Researcher: How does a binder grip a surface where exposed aromatic rings lie among charged side chains? It has to cover the rings while leaving each charge a partner or access to water. That is the problem on the cold shock-like protein CspB, and our binder is a nanobody.

Target sequence: MSNKMTGLVKWFDAGKGFGFISPADGSKDVFVHFSAIQGNDYKTLDEGQNVEFSIEQGQKGPSAVNVVAL

Starting nanobody: DVQLVESGGGLVQAGGSLRLSCAASGFTIRDYYVYWGRQAPGKGREWVSGIFPRVDSTAYASSVKGRFTISRDNAKNTLYLQMNNLKPEDTALYYCARDKDDDFGSEEDDYWGQGTQVTVSS

Computed backbone of the complex, before any changes:
Amino acid sequence: MSNKMTGLVKWFDAGKGFGFISPADGSKDVFVHFSAIQGNDYKTLDEGQNVEFSIEQGQKGPSAVNVVAL
Amino acid sequence: DVQLVESGGGLVQAGGSLRLSCAASGFTIRDYYVYWGRQAPGKGREWVSGIFPRVDSTAYASSVKGRFTISRDNAKNTLYLQMNNLKPEDTALYYCARDKDDDFGSEEDDYWGQGTQVTVSS
């Protein structure tokens, strides 16, 4: 089971559909793609927004998954 | 047309170094997640390293961390992989790839180069 984490959206480019989250525990910033955003019809995030997420080691490296705006 | 063309592969003795290049055309390399993968004969594809769009953040597979360095030159629209302290198990066809815009979690629909062979002799 992946650990759930919280963090702040460092930045998100709505035009390109990606950005980075700064985890609350101070660990390395993590990439987020719009397709990982849950419960948001627009699939976007705002800079400084609190989020809950997990990190997945996927077929092409690490990324945030199950990203929920708090 | 999106194209990715790898070069710089070859035969090298264990402990040696190679630098791979991936010339990109049809898109601006800075704007996309681009990555290196490899496939040894008779094995599945293995992700090696990636560099994230817009920033210099990088990620590495545990098997290559500390030995390989990914970089990009935005002026030349080119991705690089510096491979040091090469081992026989690094022998593979190395390819570069660009993430497709619609689903980060799948490599199936990504754009791939044809690959460049790296062979490490013991």
């Amino acid at each position: 089971m992946s650990n759930k984490m919280t963090g702040l959206v460092k930045w998100f480019d709505a035009g390109k559909g990606f950005g980075f989250i700064s985890p609350a525990d101070g660990s390395k910033d993590v990439f987020v793609h719009f397709s990982a955003i849950q419960g948001n019809d627009y699939k976007t995030l705002d800079e400084g927004q609190n989020v809950e997420f997990s990190i997945e080691q996927g077929q092409k490296g690490p990324s945030a998954v199950n990203v929920v705006a708090l | 047309d999106v194209q990715l063309v790898e070069s710089g592969g070859g035969l090298v003795q264990a402990g040696g170094s190679l630098r791979l290049s991936c010339a990109a055309s049809g898109f601006t390399i800075r704007d996309y997640y681009v990555y290196w993968g490899r496939q040894a004969p008779g094995k599945g594809r293995e992700w090696v390293s990636g560099i994230f769009p817009r920033v210099d953040s990088t990620a590495y597979a545990s098997s290559v961390k500390g030995r390989f360095t990914i970089s990009r030159d935005n002026a030349k629209n080119t991705l690089y992989l510096q491979m040091n302290n090469l081992k026989p198990e690094d022998t593979a066809l190395y390819y570069c790839a660009r993430d497709k815009d619609d689903d980060f979690g799948s490599e199936e629909d990504d754009y791939w180069g044809q690959g460049t062979q790296v062979t490490v002799s013991s």

Modeller: The nanobody begins with CDR2 against target Phe18, Phe20 and Phe31, while CDR1, CDR3 and framework Trp47 surround target Lys60. Numbering runs sequentially along each chain, without an antibody scheme. All structures and binding outcomes here are predictions, with no measurements behind them. Each variant is compared with the reference, the best design so far.

Researcher: Do Asp99 to Phe, Lys100 to Glu and Asp102 to Tyr in CDR3 undermine what the starting nanobody does well?

Modeller: Yes, predicted binding weakens. Binder Asp99 forms a salt bridge with target Lys60, which Phe cannot supply, while the other two original residues contribute little contact. The variant has no reliable pose, so the cause remains uncertain.

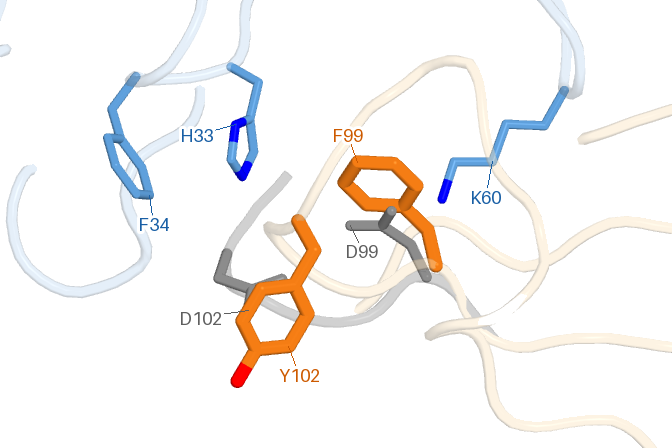
Asp99 to Phe and Asp102 to Tyr overlaid on the reference pose, with old side chains gray, new ones orange, and target His33, Phe34 and Lys60 blue. Throughout, dashed lines are the polar contacts of just the one model drawn; only those that persist from model to model count as bonds in the text.

Researcher: If Tyr35 to Asp in CDR1 were the only difference, would binding remain the same?

Modeller: No, it is predicted to decrease. Binder Tyr35 rests against target Lys60, and the variant cannot be placed with confidence. A ring along the lysine's hydrocarbon chain may be worth more here than a short side chain of opposite charge.

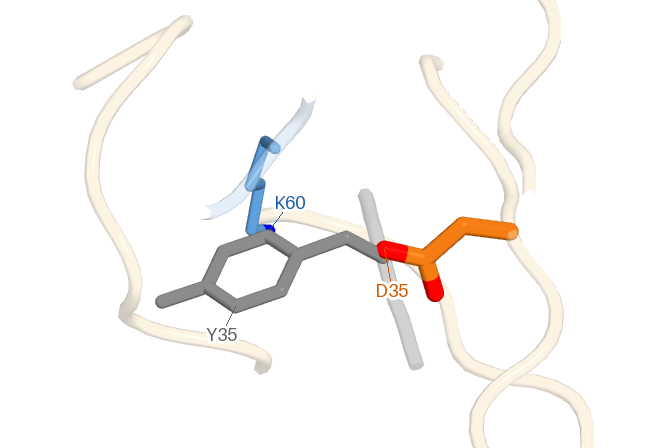
Tyr35 to Asp beside target Lys60.

Researcher: Do Tyr33 to Gln, Lys100 to Gln and Glu107 to Ser make the nanobody bind better?

Modeller: No, it is expected to bind worse. In CDR1, Tyr33 lies against target Lys60 and hydrogen-bonds to its backbone. In CDR3, Glu107 engages target Gln59, while Lys100 has no steady partner. Losing the ring is a plausible cost, but no dependable pose emerges.

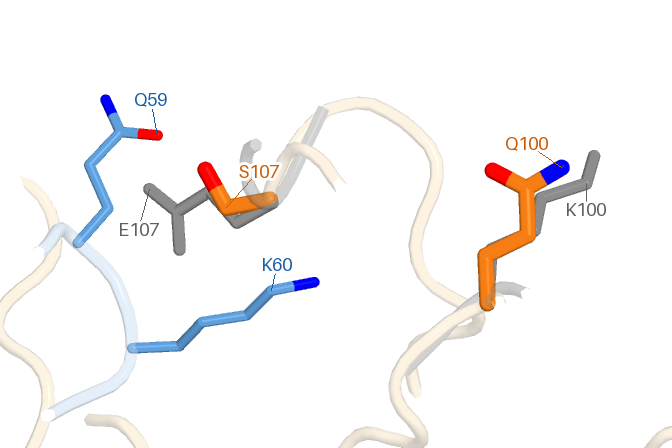
Glu107 to Ser and Lys100 to Gln overlaid on the reference pose, with target Gln59 and Lys60.

Researcher: How would you classify Asp31 to Glu with Asp101 to Ser?

Modeller: Affinity-enhancing in the predictions, so this becomes the reference. In CDR1, Asp31 only grazes target Lys16, whereas the longer Glu settles against it. Binder Ser101 stays peripheral, and Phe104 gains a backbone hydrogen bond to target Ser35, although some packing elsewhere goes. Better reach toward a positive charge may help, but neither substitution is isolated.

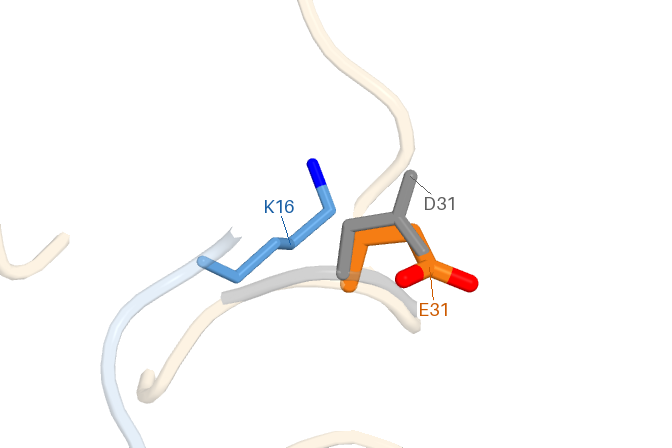
Asp31 to Glu beside target Lys16.

Researcher: Do Asp99 to Met, Phe104 to Trp and Ser106 to Asp undermine this reference?

Modeller: No, modelled binding keeps pace, and the reference stays. Binder Met99 trades the salt bridge with target Lys60 for contact with target Phe18 and Phe31. Binder Trp104 gains a hydrogen bond to target Ser63 but loses the one to Ser35, while binder Asp106 preserves a backbone bond to Lys60. Gains and losses may cancel.

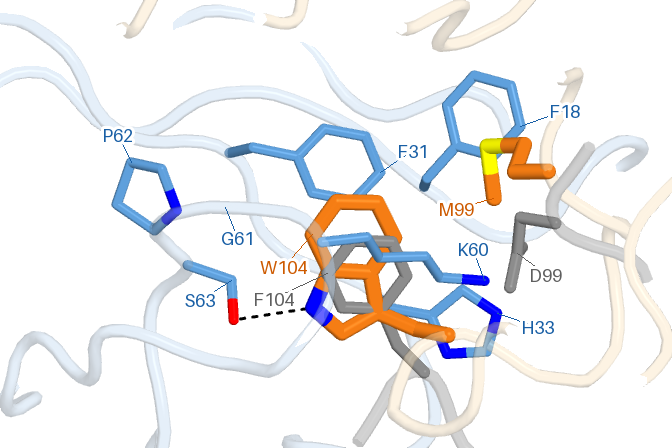
Phe104 to Trp and Asp99 to Met among target Phe18, Phe31, His33, Lys60 and Ser63.

Researcher: With Asp103 to Arg alone, would binding remain the same?

Modeller: No, computed binding decreases. Both side chains only skim the target, but neighbouring binder Phe104 loses its backbone bond to target Ser35. The cost may therefore come indirectly, through the shape of CDR3.

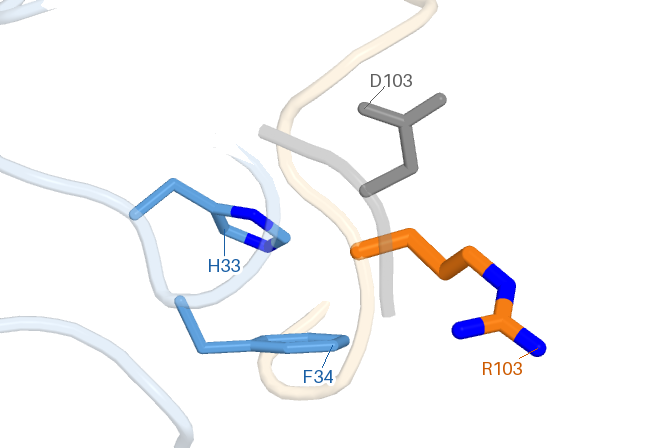
Asp103 to Arg near target His33 and Phe34, with the reference overlaid on the new pose.

Researcher: Do Ser101 to Tyr and Asp103 to Asn improve binding?

Modeller: No, the prediction is worse. Binder Asn103 comes against target His33, but Tyr101 finds no lasting partner, and binder Phe104 loses its backbone bonds to target Ser35 and Lys60. The new contact apparently cannot make up for that anchoring.

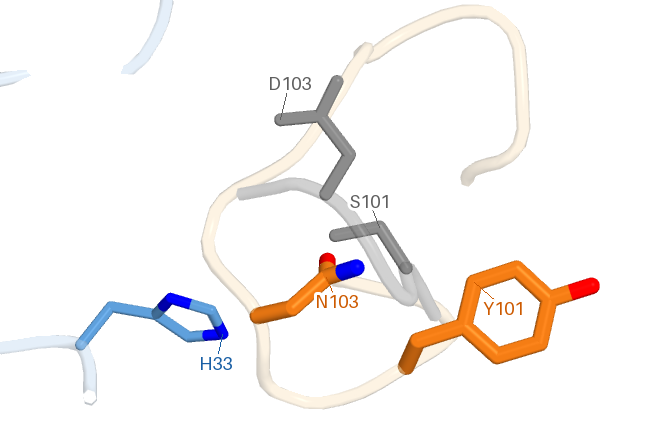
Ser101 to Tyr and Asp103 to Asn near target His33, with the reference overlaid on the new pose.

Researcher: How do you class Phe52 to Leu with Pro53 to Val?

Modeller: As predicted to reduce affinity. Between them, the original CDR2 residues cover target Phe18, Phe20, Phe31 and Pro62. The variant has no trustworthy pose despite remaining hydrophobic, suggesting that the aromatic ring, the proline's rigidity or both matter.

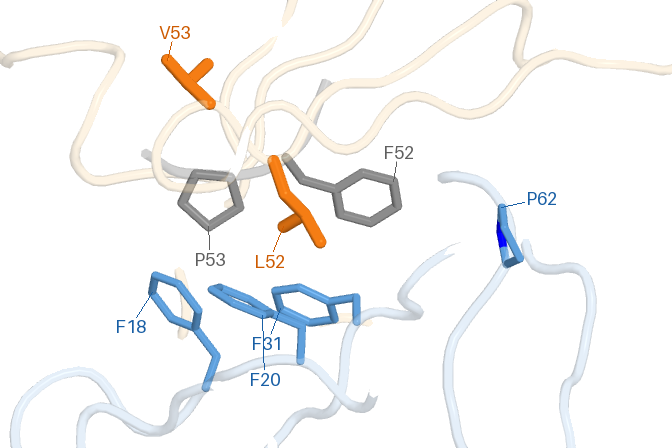
Phe52 to Leu and Pro53 to Val with target Phe18, Phe20, Phe31 and Pro62.

Researcher: Do Glu31 to Gln and Ser101 to Asp undermine the reference?

Modeller: Yes, expected binding falls. Binder Gln31 hardly reaches target Lys16, plausibly because the charge attraction is gone, and Asp101 has no stable contact. Despite gains elsewhere in CDR3, binder Phe104 loses its hold on target His33 and Ser35.

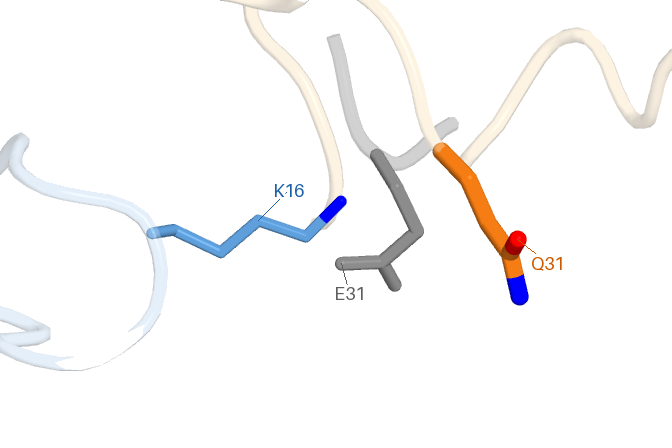
Glu31 to Gln beside target Lys16.

Researcher: If Glu107 to Ile were the only change, would binding hold level?

Modeller: No, it is predicted to increase, and Ile107 is carried forward. In this reference, Glu107 leans on target Lys60, whereas Ile contacts both Gln59 and Lys60. Binder Trp47 also reaches target Gln59, and binder Arg54 regains target Trp11. Long polar side chains have hydrocarbon stems, and a nonpolar neighbour seems to suit these two.

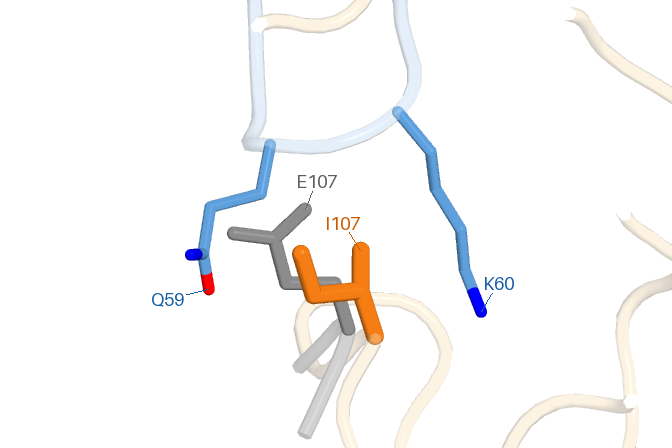
Glu107 to Ile beside target Gln59 and Lys60.

Researcher: Do Val55 to Thr and Ser106 to Asp strengthen binding?

Modeller: No, modelled binding stays about the same, and neither is kept. Binder Thr55, similar in shape to Val, still meets target Phe20. Binder position 106 bonds to target Lys60 through the backbone, and Asp preserves that bond.

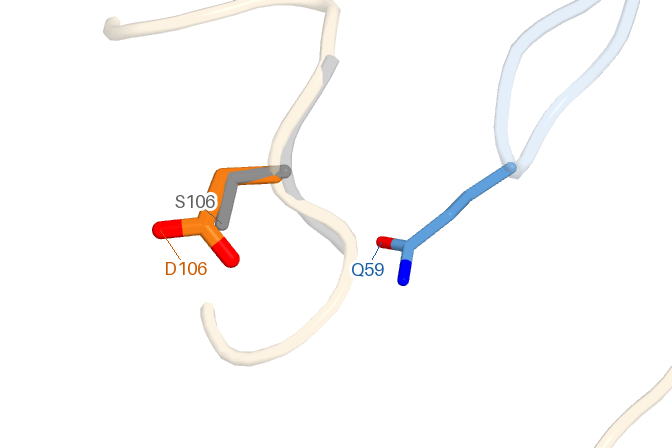
Ser106 to Asp near target Gln59.

Researcher: Is Asp102 to Leu with Ser106 to Glu enhancing, reducing or neutral?

Modeller: Strongly affinity-reducing, by prediction. Binder Leu102 reaches target Phe18, where Asp had only glancing contacts elsewhere, but Glu106 loses the backbone bond to target Lys60. Binder Glu31, Phe52 and Pro53 also shed contacts, suggesting a disturbance beyond CDR3.

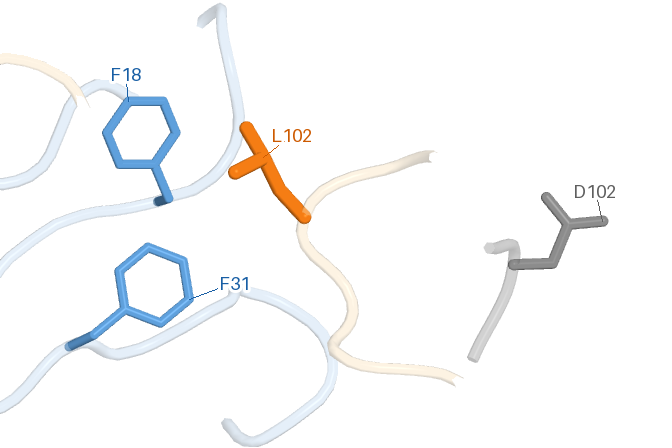
Asp102 to Leu near target Phe18 and Phe31, with the reference overlaid on the new pose.

Researcher: Do Val55 to Ile and Ser101 to Asp undermine the interface?

Modeller: Yes, computed binding drops. Binder position 55 still meets target Phe20, and position 101 keeps the backbone bond it now makes to target His33. Binder Trp47 loses target Pro62, but the contacts offer little explanation.

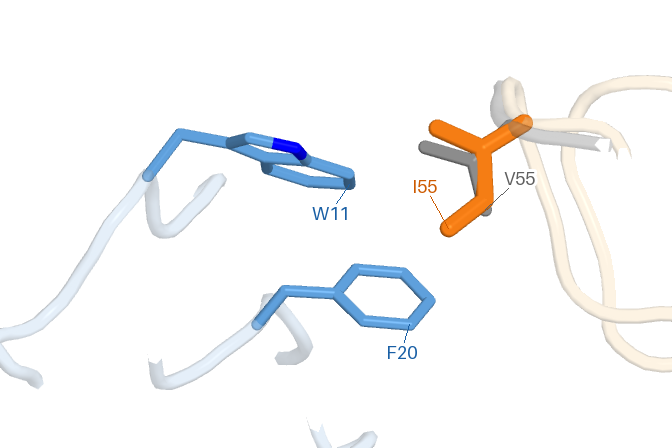
Val55 to Ile near target Trp11 and Phe20.

Researcher: With Asp99 to Met, Phe104 to Trp and Gly105 to Ser, would binding be unchanged?

Modeller: No, predicted binding rises, giving a new reference. Binder Met99 again exchanges its salt bridge for target Phe18 and Phe31, Trp104 hydrogen-bonds to target Ser63, and Ser105, like Gly, only brushes target Gln59. Binder Tyr32 and Pro53 gain target Phe18 and Trp11 respectively, though binder Glu31 leaves target Lys16 and sits near the like-charged Asp13.

Fuller coverage of the aromatic surface may outweigh those costs. Yet the same Met and Trp were neutral alongside Asp106 on an earlier reference, so context appears to matter.

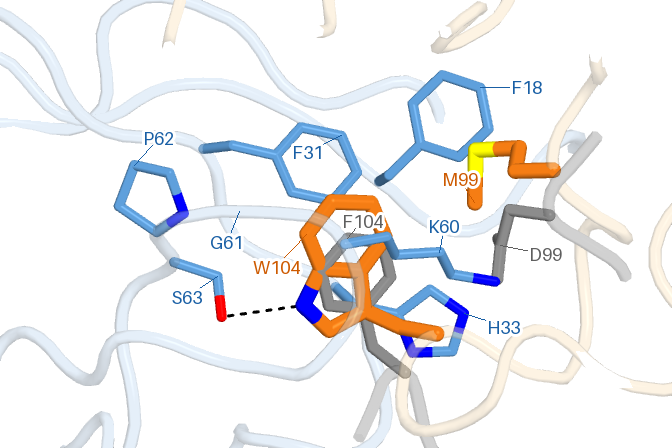
Phe104 to Trp and Asp99 to Met among target Phe18, Phe31, His33, Lys60 and Ser63.

Researcher: Do Ser57 to Ile and Ala59 to Ser in CDR2 make it bind better?

Modeller: No, it is expected to bind far worse. Binder Ile57 still touches target Phe20, but Ser59 retains little of alanine's contact with target Pro62, and binder Tyr32 loses target Lys16 and Phe18. Extra bulk or polarity may unsettle a close fit.

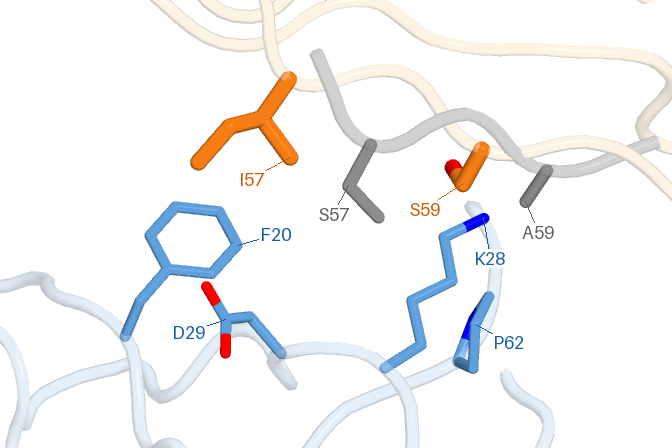
Ser57 to Ile and Ala59 to Ser with target Phe20, Lys28, Asp29 and Pro62.

Researcher: Classify the variant with Tyr33 to Phe, Tyr35 to His and Asp110 to Ser.

Modeller: Sharply affinity-reducing as modelled, with no credible pose. All three original residues hold target Lys60. Phe lacks tyrosine's hydrogen-bonding hydroxyl, His offers a smaller ring, and Ser cannot form aspartate's salt bridge. Their separate costs are unknown.

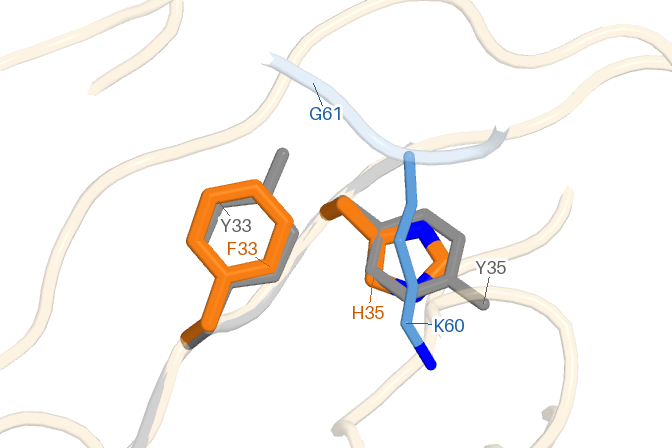
Tyr33 to Phe and Tyr35 to His overlaid on the reference pose, with target Lys60 and Gly61.

Researcher: Do Lys100 to Arg and Asp103 to Arg undermine the reference?

Modeller: No, they are predicted to build on it, and both are kept. Binder Arg100 lightly touches target His33, where Lys had no steady contact, while Arg103 gives up the backbone bond that Asp now makes to target Lys60. These contacts do not explain the gain. Arg103 alone was unfavorable earlier, so its partner or the altered loop may matter.

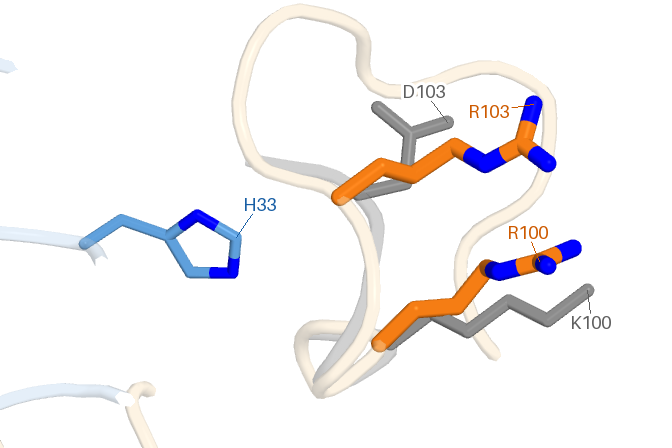
Asp103 to Arg and Lys100 to Arg near target His33.

Researcher: If only Ser57 to Ile and Ser105 to Arg were added, would binding remain the same?

Modeller: No, computed binding falls steeply. Binder Ile57 loses target Phe20, and Arg105 loses serine's faint contact with target Gln59. The pose shifts, and binder Thr58 no longer bonds to target Lys28. Both variants containing Ile57 fare badly, which suggests limited room there without proving it.

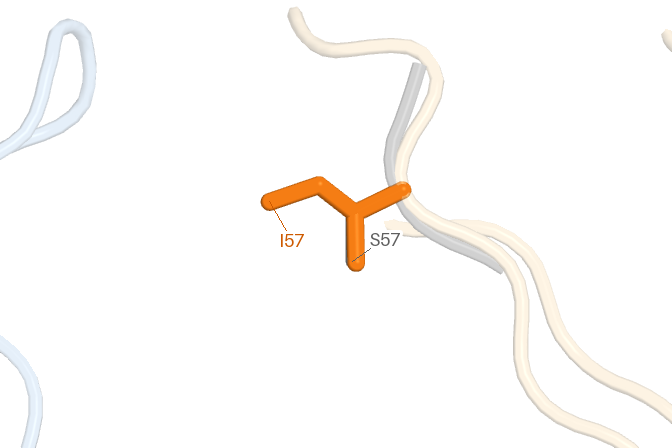
Ser57 to Ile, with the reference overlaid on the new pose and no target residue close enough to draw.

Researcher: Do Glu31 to Asp, Tyr33 to Val and Ser101 to Gly improve binding?

Modeller: No, predicted binding is far worse, and the pose is uncertain. Asp retains the charge that binder Glu31 holds near target Asp13. Val cannot reproduce tyrosine's hydrogen bond to target Lys60, and Gly may loosen the backbone that bonds to target His33.

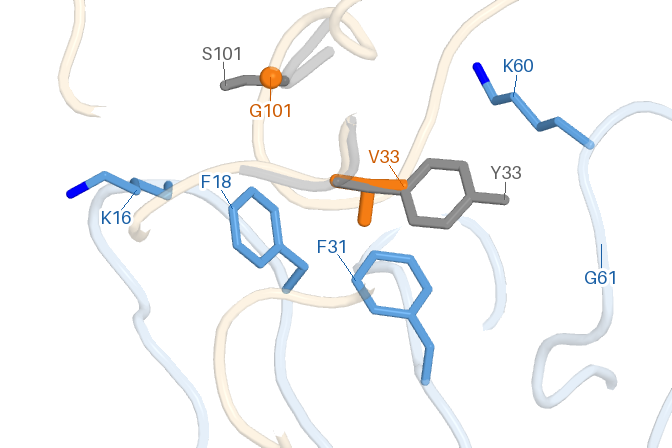
Tyr33 to Val and Ser101 to Gly overlaid on the reference pose, with target Lys16, Phe18, Phe31 and Lys60.

Researcher: Which design comes out best overall?

Modeller: The one carrying Glu31, Met99, Arg100, Ser101, Arg103, Trp104, Ser105 and Ile107. It is predicted to bind far better than the start, with a confidently modelled interface.

Final nanobody: DVQLVESGGGLVQAGGSLRLSCAASGFTIREYYVYWGRQAPGKGREWVSGIFPRVDSTAYASSVKGRFTISRDNAKNTLYLQMNNLKPEDTALYYCARMRSDRWSSIEDDYWGQGTQVTVSS

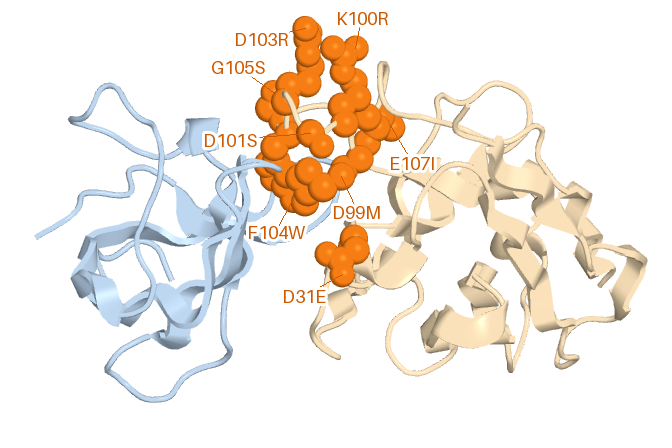
The final complex, with the target pale blue, the binder pale orange and side chains that differ from the start as orange spheres.

Researcher: What does this target want from a binder?

Modeller: The predictions favor enclosing target Lys60 with binder Tyr33, Tyr35 and Trp47, an acid at 110 and a backbone bond from 106, where Ser or Asp fits. Nonpolar Ile107 extends that packing to target Gln59, and is the only gain traced to a single substitution.

They also favor covering the target's aromatic face with binder Phe52 and Pro53, joined in a suitable CDR3 by flexible Met99 and a large ring that can donate a hydrogen bond, Trp104. Small residues at binder positions 57, 59 and 101 appear preferable, though that evidence comes from combined substitutions.

They argue against stripping the tyrosines around target Lys60, adding bulk at binder position 57, or gaining a contact at the expense of CDR2 packing. Charge alone is a poor guide: beside that lysine, Tyr at 35 and Ile at 107 are each predicted to bind better than an acid.